How does a protein get a grip on a surface that water already suits so well? This site, on a peptide ABC transporter ATP-binding protein from Psychromonas, mixed lysines and glutamates with hydrophobic side chains, mostly across helices and loops. Covering such a surface means stripping water from polar groups, which then need new partners.

The target sequence, possibly one domain of the protein, was: MQNLLNITNLAKEYRRSNGLFRSQLQDAYRNINFSLDKGKTLSIIGESGSGKSTLVQTIAGLRTQTHGEIYLHGKALSNVSLQERCKSIRMLFHAPSNSLNPKATIGRILTAPLELNSNFTAIEREVQIKKTLNLVGLLPDYLAFYPNMLSSVQQHQVALARAMILEPDIIIADEILAGLDISLRFKLVNLLLNIQEEKQVSYIMVAHNMSLVRHVSDNLIVMHQGNIVENDTTENVYNSPKSNKTKHLLQSHQPDYRK

The binder was a 123-residue nanobody that started as: QWQLVESGGGLVQAGGSLRLSCTASGFLSSFKAIGWYRQTAGNEREWVAFINRFGVTSYADSVKGRFTISRDNAKNTVYLQMNSLKPEDTAVYYCAAKLIGSIKFTEGQVDYWGQGTPVTVSS

In silico complex, binder last:
Amino acid sequence: MQNLLNITNLAKEYRRSNGLFRSQLQDAYRNINFSLDKGKTLSIIGESGSGKSTLVQTIAGLRTQTHGEIYLHGKALSNVSLQERCKSIRMLFHAPSNSLNPKATIGRILTAPLELNSNFTAIEREVQIKKTLNLVGLLPDYLAFYPNMLSSVQQHQVALARAMILEPDIIIADEILAGLDISLRFKLVNLLLNIQEEKQVSYIMVAHNMSLVRHVSDNLIVMHQGNIVENDTTENVYNSPKSNKTKHLLQSHQPDYRK
Amino acid sequence: QWQLVESGGGLVQAGGSLRLSCTASGFLSSFKAIGWYRQTAGNEREWVAFINRFGVTSYADSVKGRFTISRDNAKNTVYLQMNSLKPEDTAVYYCAAKLIGSIKFTEGQVDYWGQGTPVTVSS
């Protein structure tokens, strides 16, 4: 089976001031190698400052790597325009409902990406929007509503619909479950799994909640100080962690959940 | 490497029907859009129809109402049912697919082409 995403020798350096008139190169991440298959979920965990957010922002095209290459469908993304790349790889930041324009109806929120990025007629856009709403579990009646007229669950459903409407290969979810109560987390996890089953979209999830990571993730990467210290199936990492950092993370797990 | 293989072309009388098939070497759902172009002698390829991942179909004006695009994901095959054929439909028909980027089938790069299947509609 052909890998959907393949990352080869990826590294990101930045210049850091080391006093007056001096600077040094520092690594956000280095020696990053991994792959992601179609319809699979990869989770990336690690402490703050481990490089995981910078890495996923690089994959999304919001940052440029210093070295290495990212391949999607076997094509090097350095040979793909940012405009085309960002239609195939979509990113959701934490608190994704907050990204909805409160002055726009749901209909306008979903129509805008199609107007900017497709040559669909108005009828074709309506069909795409209705299919996308059905995928995320929303009724067409909500198209006339503004975001503040919707529940928190429904606002997250709209954010997912906006991400899905351009038919991405990969959705990057950067701590989208952080700060949510357990009932909402379960509803969102089930929605993500249903979308993946229906459309075979792949996820890259950056998360701290280890119990939900185990439920959704096929593969798990643990990052520490810009390096990958674990890269294996989720079950292998949980059952036989090799790195002391991984063992520590797994033992101290679910701080959001239990506190 | 993805491969697209067309079949079903041939000779048909005006008013008749043909069904073209395009079989992909990998999962059909990996394409953002897949569809058909055609080319007459001395002309550039023109778009005919496409279907995207969500099943939304679109047709060129010259074939609306006569041609229907569909797909069978289990067989990794896209079909073009061509009814009420006219001599003007005579062309080499190419399967075309997009893998990355835009859902605009008629804009941007076509990532994969089939080898073409000729269709001749006699008067």

None of these binders was made or assayed, so every structure and outcome is a prediction. Residues are numbered sequentially along each chain, not by an antibody scheme. Each variant was compared with the baseline, the best design up to that point.

The first variant was F54E+G101Y, and its predicted hold on the target was far looser. In the baseline, F54 in the binder's CDR2 lay against target Q128, K131, T132, M164, E167 and K199, while the backbone of G101 in CDR3 hydrogen-bonded to target S88. The variant could not be placed reliably. A carboxylate may have been unwelcome where a ring had been, or the tyrosine may have lacked room, but the pair could not separate these explanations.

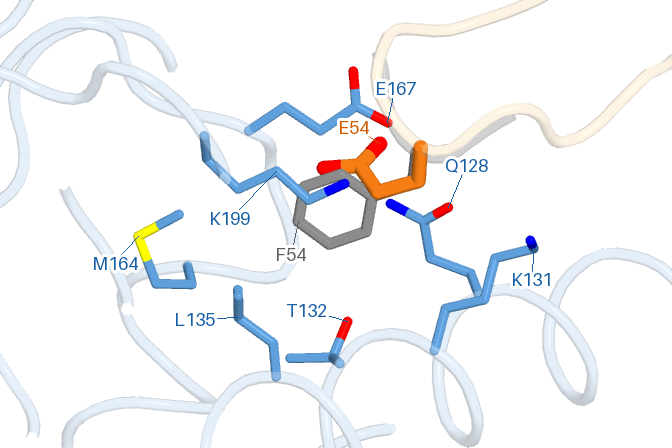
F54E is overlaid on the baseline pose, with the old side chain in gray, the new one in orange, and target residues including K131, M164 and E167 in blue. In every panel, a dashed line is a polar contact in that particular model; the discussion ignores those that don't recur across predictions.

According to the prediction, G101A alone made the binder far worse at holding the target. No dependable binding geometry emerged. Alanine has the backbone groups needed for the bond to target S88, so the likely trouble was either the bulk of its methyl group or a backbone conformation that only glycine adopts easily.

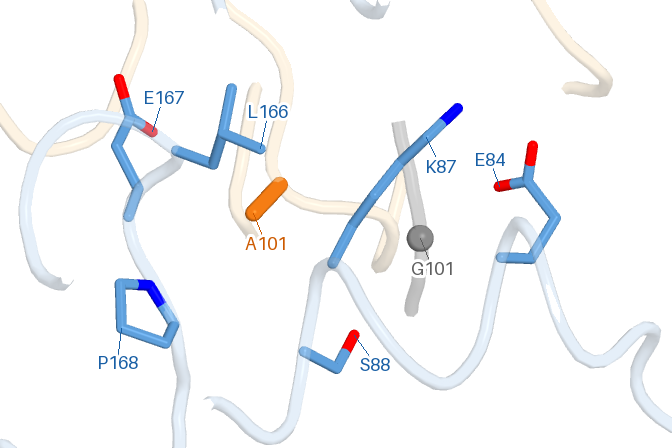
G101A is overlaid on the baseline pose near target E84, K87 and S88.

When S58G was made, modelled recognition of the target deteriorated sharply. This CDR2 serine had hydrogen-bonded to target E124, and without it the binder's position became uncertain. Glycine removed a hydroxyl well suited to a carboxylate, and it may also have loosened the local backbone.

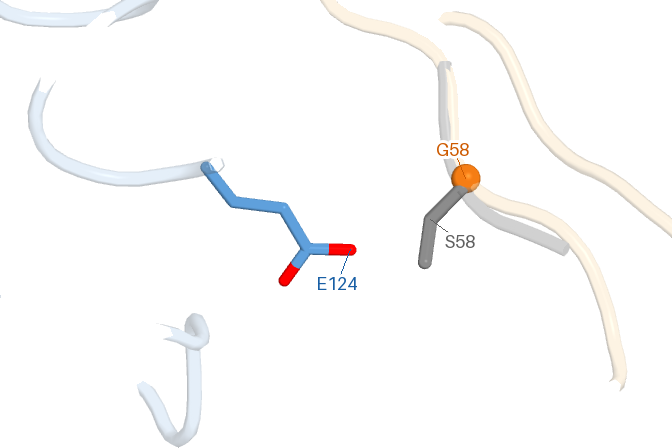
S58G is shown beside target E124.

The F54W variant was predicted to bind more tightly than the baseline. Tryptophan kept all of phenylalanine's partners, including the backbone hydrogen bond to target K131, and also reached target L135. The larger ring probably filled more of a recess lined by methionine, leucine and the carbon stems of polar side chains. Elsewhere, binder K32 gained contact with target E167, and binder K98 formed a salt bridge with target E84. This became the baseline.

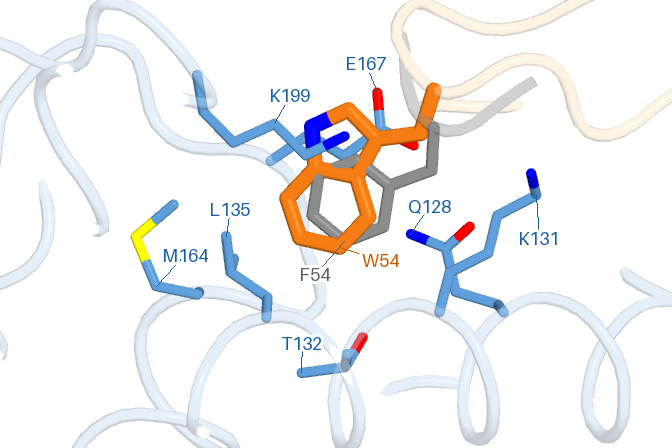
F54W is shown among target Q128, K131, L135 and M164.

Set against that baseline, S30W ranked lower for predicted binding. The CDR1 serine had only grazed target K38, H73 and D169, whereas tryptophan rested against target L4, K38 and H73. The added contact did not explain the loss, though fitting a large ring into this partly polar edge may have cost more than it returned.

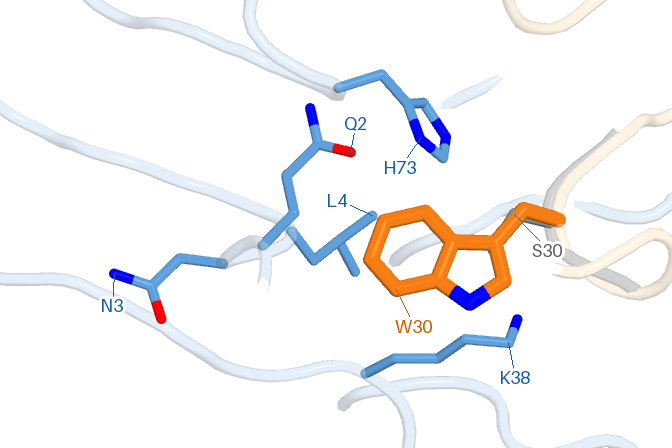
S30W is shown with target L4, K38 and H73.

Next came K32H+R53Y, and the computed hold was far looser. K32 in CDR1 had hydrogen-bonded to the backbone of target K87, L166 and E167. R53 in CDR2 had hydrogen-bonded to target E167 and formed a salt bridge with target D169. The variant gave no trustworthy complex. Long, positive side chains suit backbone carbonyls and carboxylates, and the rings presumably could not stand in for them, although neither swap was examined alone.

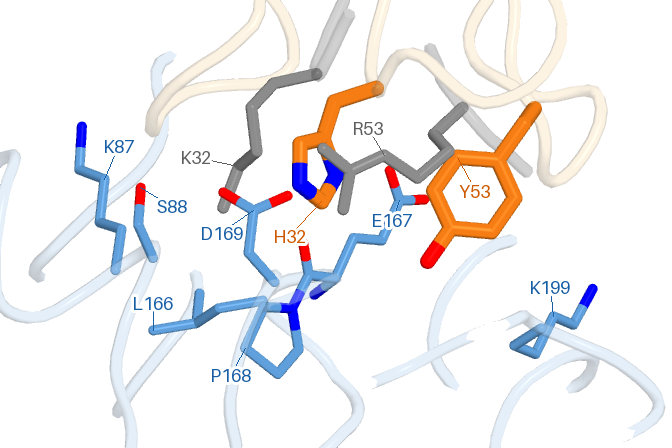
K32H+R53Y is shown with target K87, L166, E167 and D169.

By the prediction, G101S left the binder much worse at holding the target. Where glycine had bonded to target S88, there was now no clear arrangement to inspect. A small polar side chain thus failed as a small nonpolar one had, which pointed to geometry more than polarity.

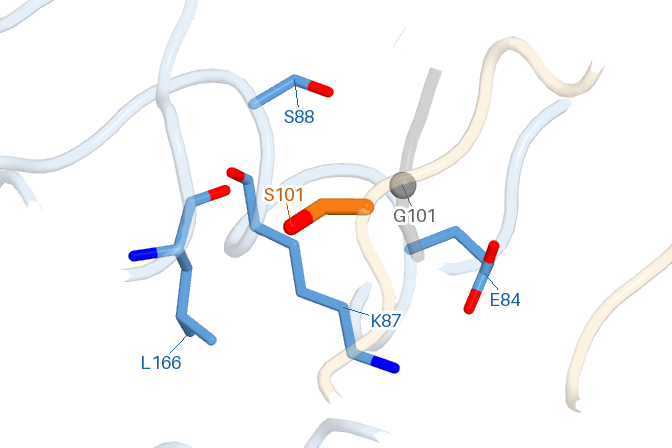
G101S is overlaid on the baseline pose beside target E84, K87, S88 and L166.

With G101R in place, recognition was expected to deteriorate severely. Arginine might in principle have paired with nearby target E84, but the contact with target S88 gave way to an unresolved complex. Together with alanine and serine, this suggested that the position had little tolerance for any side chain.

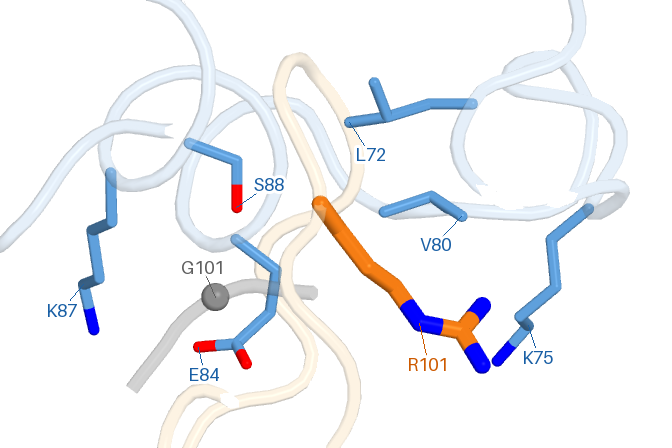
G101R is overlaid on the baseline pose near target L72, V80, E84 and S88.

The G55D variant bound more tightly than the baseline in the model. Both glycine and aspartate at this CDR2 position only brushed target K131, so direct contacts did not account for the gain. A longer-range attraction between the acid and that lysine was one possibility. The swap was carried forward alongside F54W.

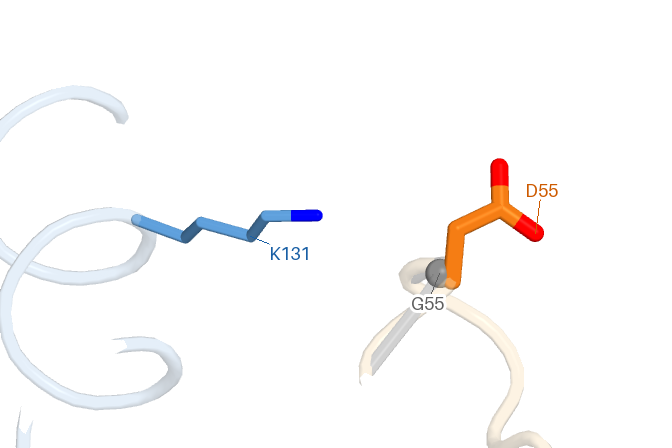
G55D is shown next to target K131.

Compared with the updated baseline, I103G ranked far lower for computed binding. This CDR3 isoleucine had nestled against target S118, F120, L166 and E167, and its backbone had hydrogen-bonded to that of target N117. Glycine retained only a glancing contact with N117. The branched side chain probably both covered a hydrophobic patch and held the loop in position for the backbone bond.

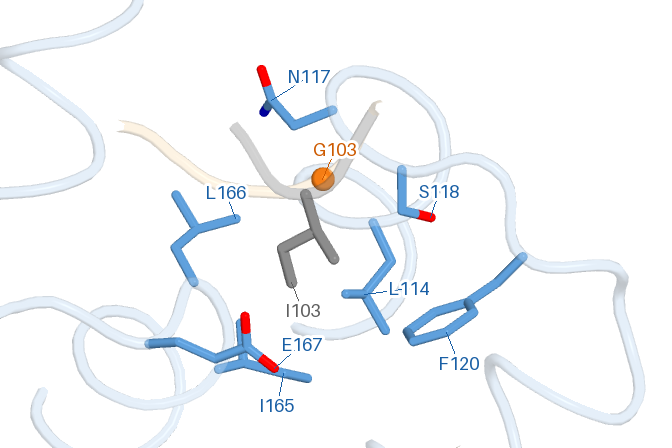
I103G is shown with target N117, S118, F120 and L166.

The next swap was L99F, and the predicted hold was looser. Leucine and phenylalanine at this CDR3 position both leaned on target H73, so the contacts offered no clear reason. Perhaps the flat, larger ring fitted less comfortably while gaining no new partner. Leucine stayed.

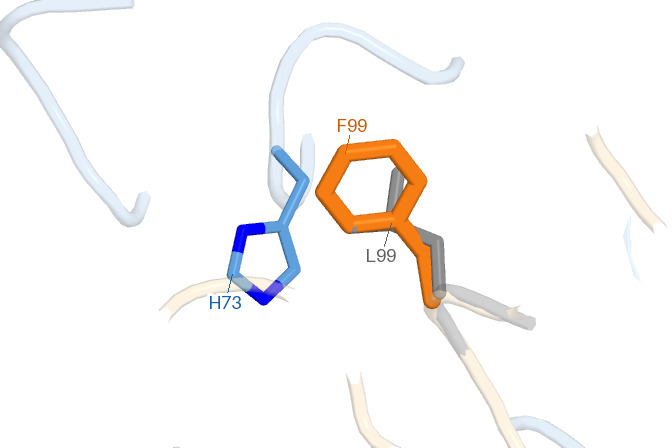
L99F is shown against target H73.

According to the calculation, E107P+V110I made the binder better at holding the target. Neither CDR3 position made lasting contact with the target, before or after. Proline restricts the backbone and isoleucine adds a little hydrophobic bulk, so either might have steadied the loop, but neither could be credited separately. Both entered the baseline.

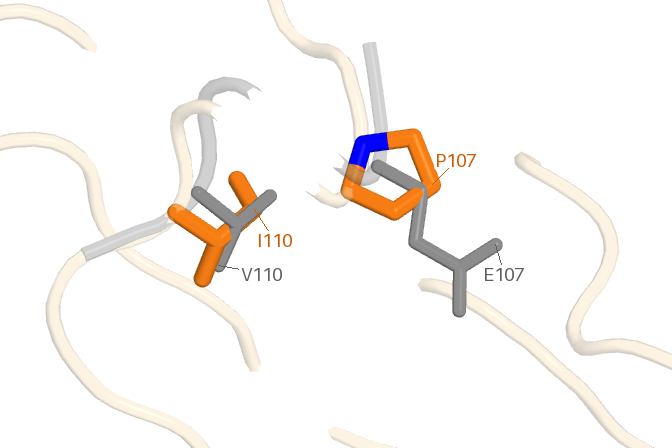
E107P+V110I is shown with no target residue close enough to draw.

Once A33I was made, predicted recognition improved. This CDR1 position had no persistent target partner as either alanine or isoleucine, and binder I103 even lost its contact with target E167. The interface therefore did not explain the result. The larger side chain may have improved packing within the nanobody, next to its K32. The swap was kept.

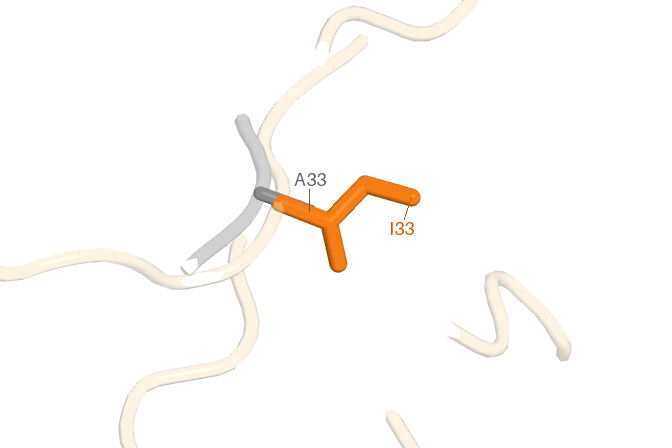
A33I is shown with no target residue within drawing range.

The S30D variant was expected to bind about as tightly as the baseline. By now, binder S30 hydrogen-bonded to target Q2 and lay against target H73. Aspartate preserved both interactions and added a salt bridge with target K38. That ion pair may only have repaid the cost of taking water away from the charges, as often happens on protein surfaces. Serine was retained.

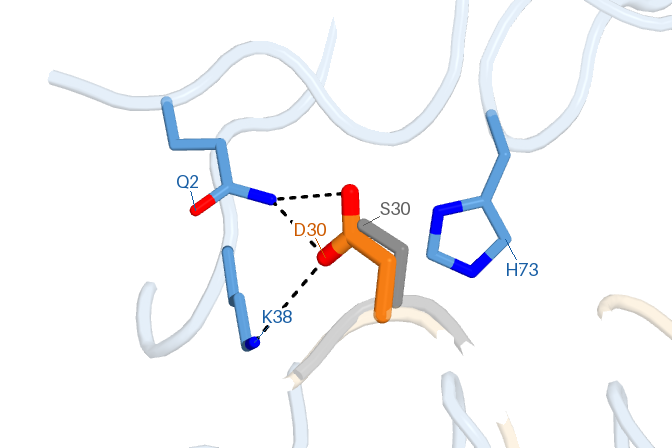
S30D is shown with target Q2, K38 and H73.

Against the same baseline, W54K+K104N ranked far lower for predicted binding. Binder W54 had occupied the recess around target L135 and M164. Binder K104, in CDR3, had hydrogen-bonded to the backbone of target L116 and stretched along target N117, S118 and N119. The variant found no convincing placement. Putting a positive charge near target K131 and K199 in place of the ring was a plausible cause, but shortening residue 104 could also have mattered.

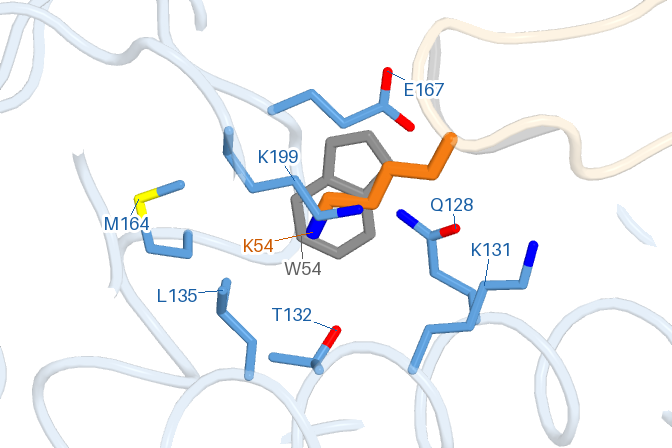
W54K is overlaid on the baseline pose among target K131, L135, M164 and K199.

With T57H+D111E, the modelled hold was neither tighter nor looser. Binder position 57, in CDR2, only skimmed target E124 with either side chain, and glutamate at 111, in CDR3, kept aspartate's salt bridge with target K75. That pairing seemed to tolerate the extra length. The baseline was left unchanged.

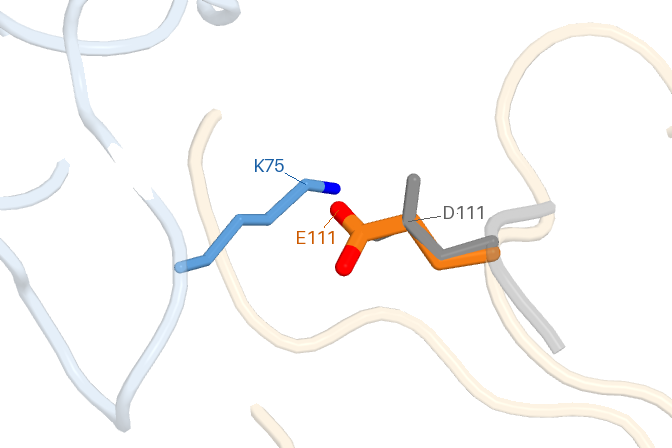
D111E is shown beside target K75.

The best design overall carried A33I+F54W+G55D+E107P+V110I. It ranked far above the start for predicted binding, and its interface was modelled with confidence.

Its sequence was: QWQLVESGGGLVQAGGSLRLSCTASGFLSSFKIIGWYRQTAGNEREWVAFINRWDVTSYADSVKGRFTISRDNAKNTVYLQMNSLKPEDTAVYYCAAKLIGSIKFTPGQIDYWGQGTPVTVSS

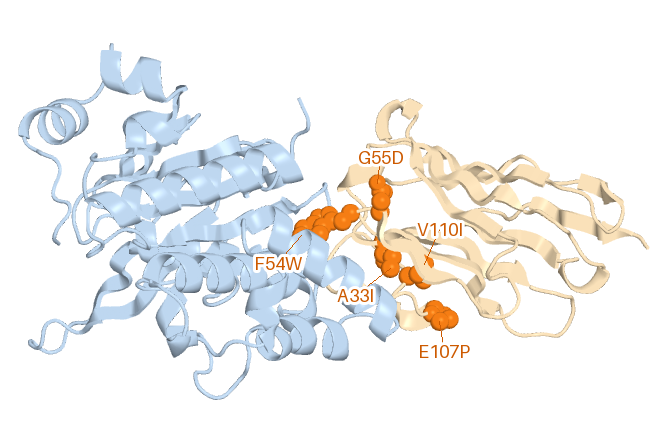
The whole final complex is shown with the target in pale blue, the binder in pale orange, and the side chains that differ from the start as orange spheres.

So what did this target want from a binder? The predictions favored two hydrophobic anchors: a large aromatic at binder position 54, with tryptophan preferred to phenylalanine beside target L135 and M164, and isoleucine at 103 against target F120 and L166. Around these, they favored serine at 58 facing target E124, and glycine at 101 against target S88. Binder K32 and R53, judged only as a pair, supplied positive groups to the target's backbone and its D169, while either acid at binder position 111 could pair with target K75. Beyond the close contacts, the models preferred aspartate at 55, isoleucine at 33, and proline at 107 together with isoleucine at 110.

The predictions argued against adding a side chain at 101, trimming 58 or 103 to glycine, and placing bulky rings at 30 or 99. Charge at 54 also looked unfavorable, though it appeared only in double swaps. Extra contact did not by itself improve predicted binding, and it seemed to help only where the side chain suited the space and chemistry around it.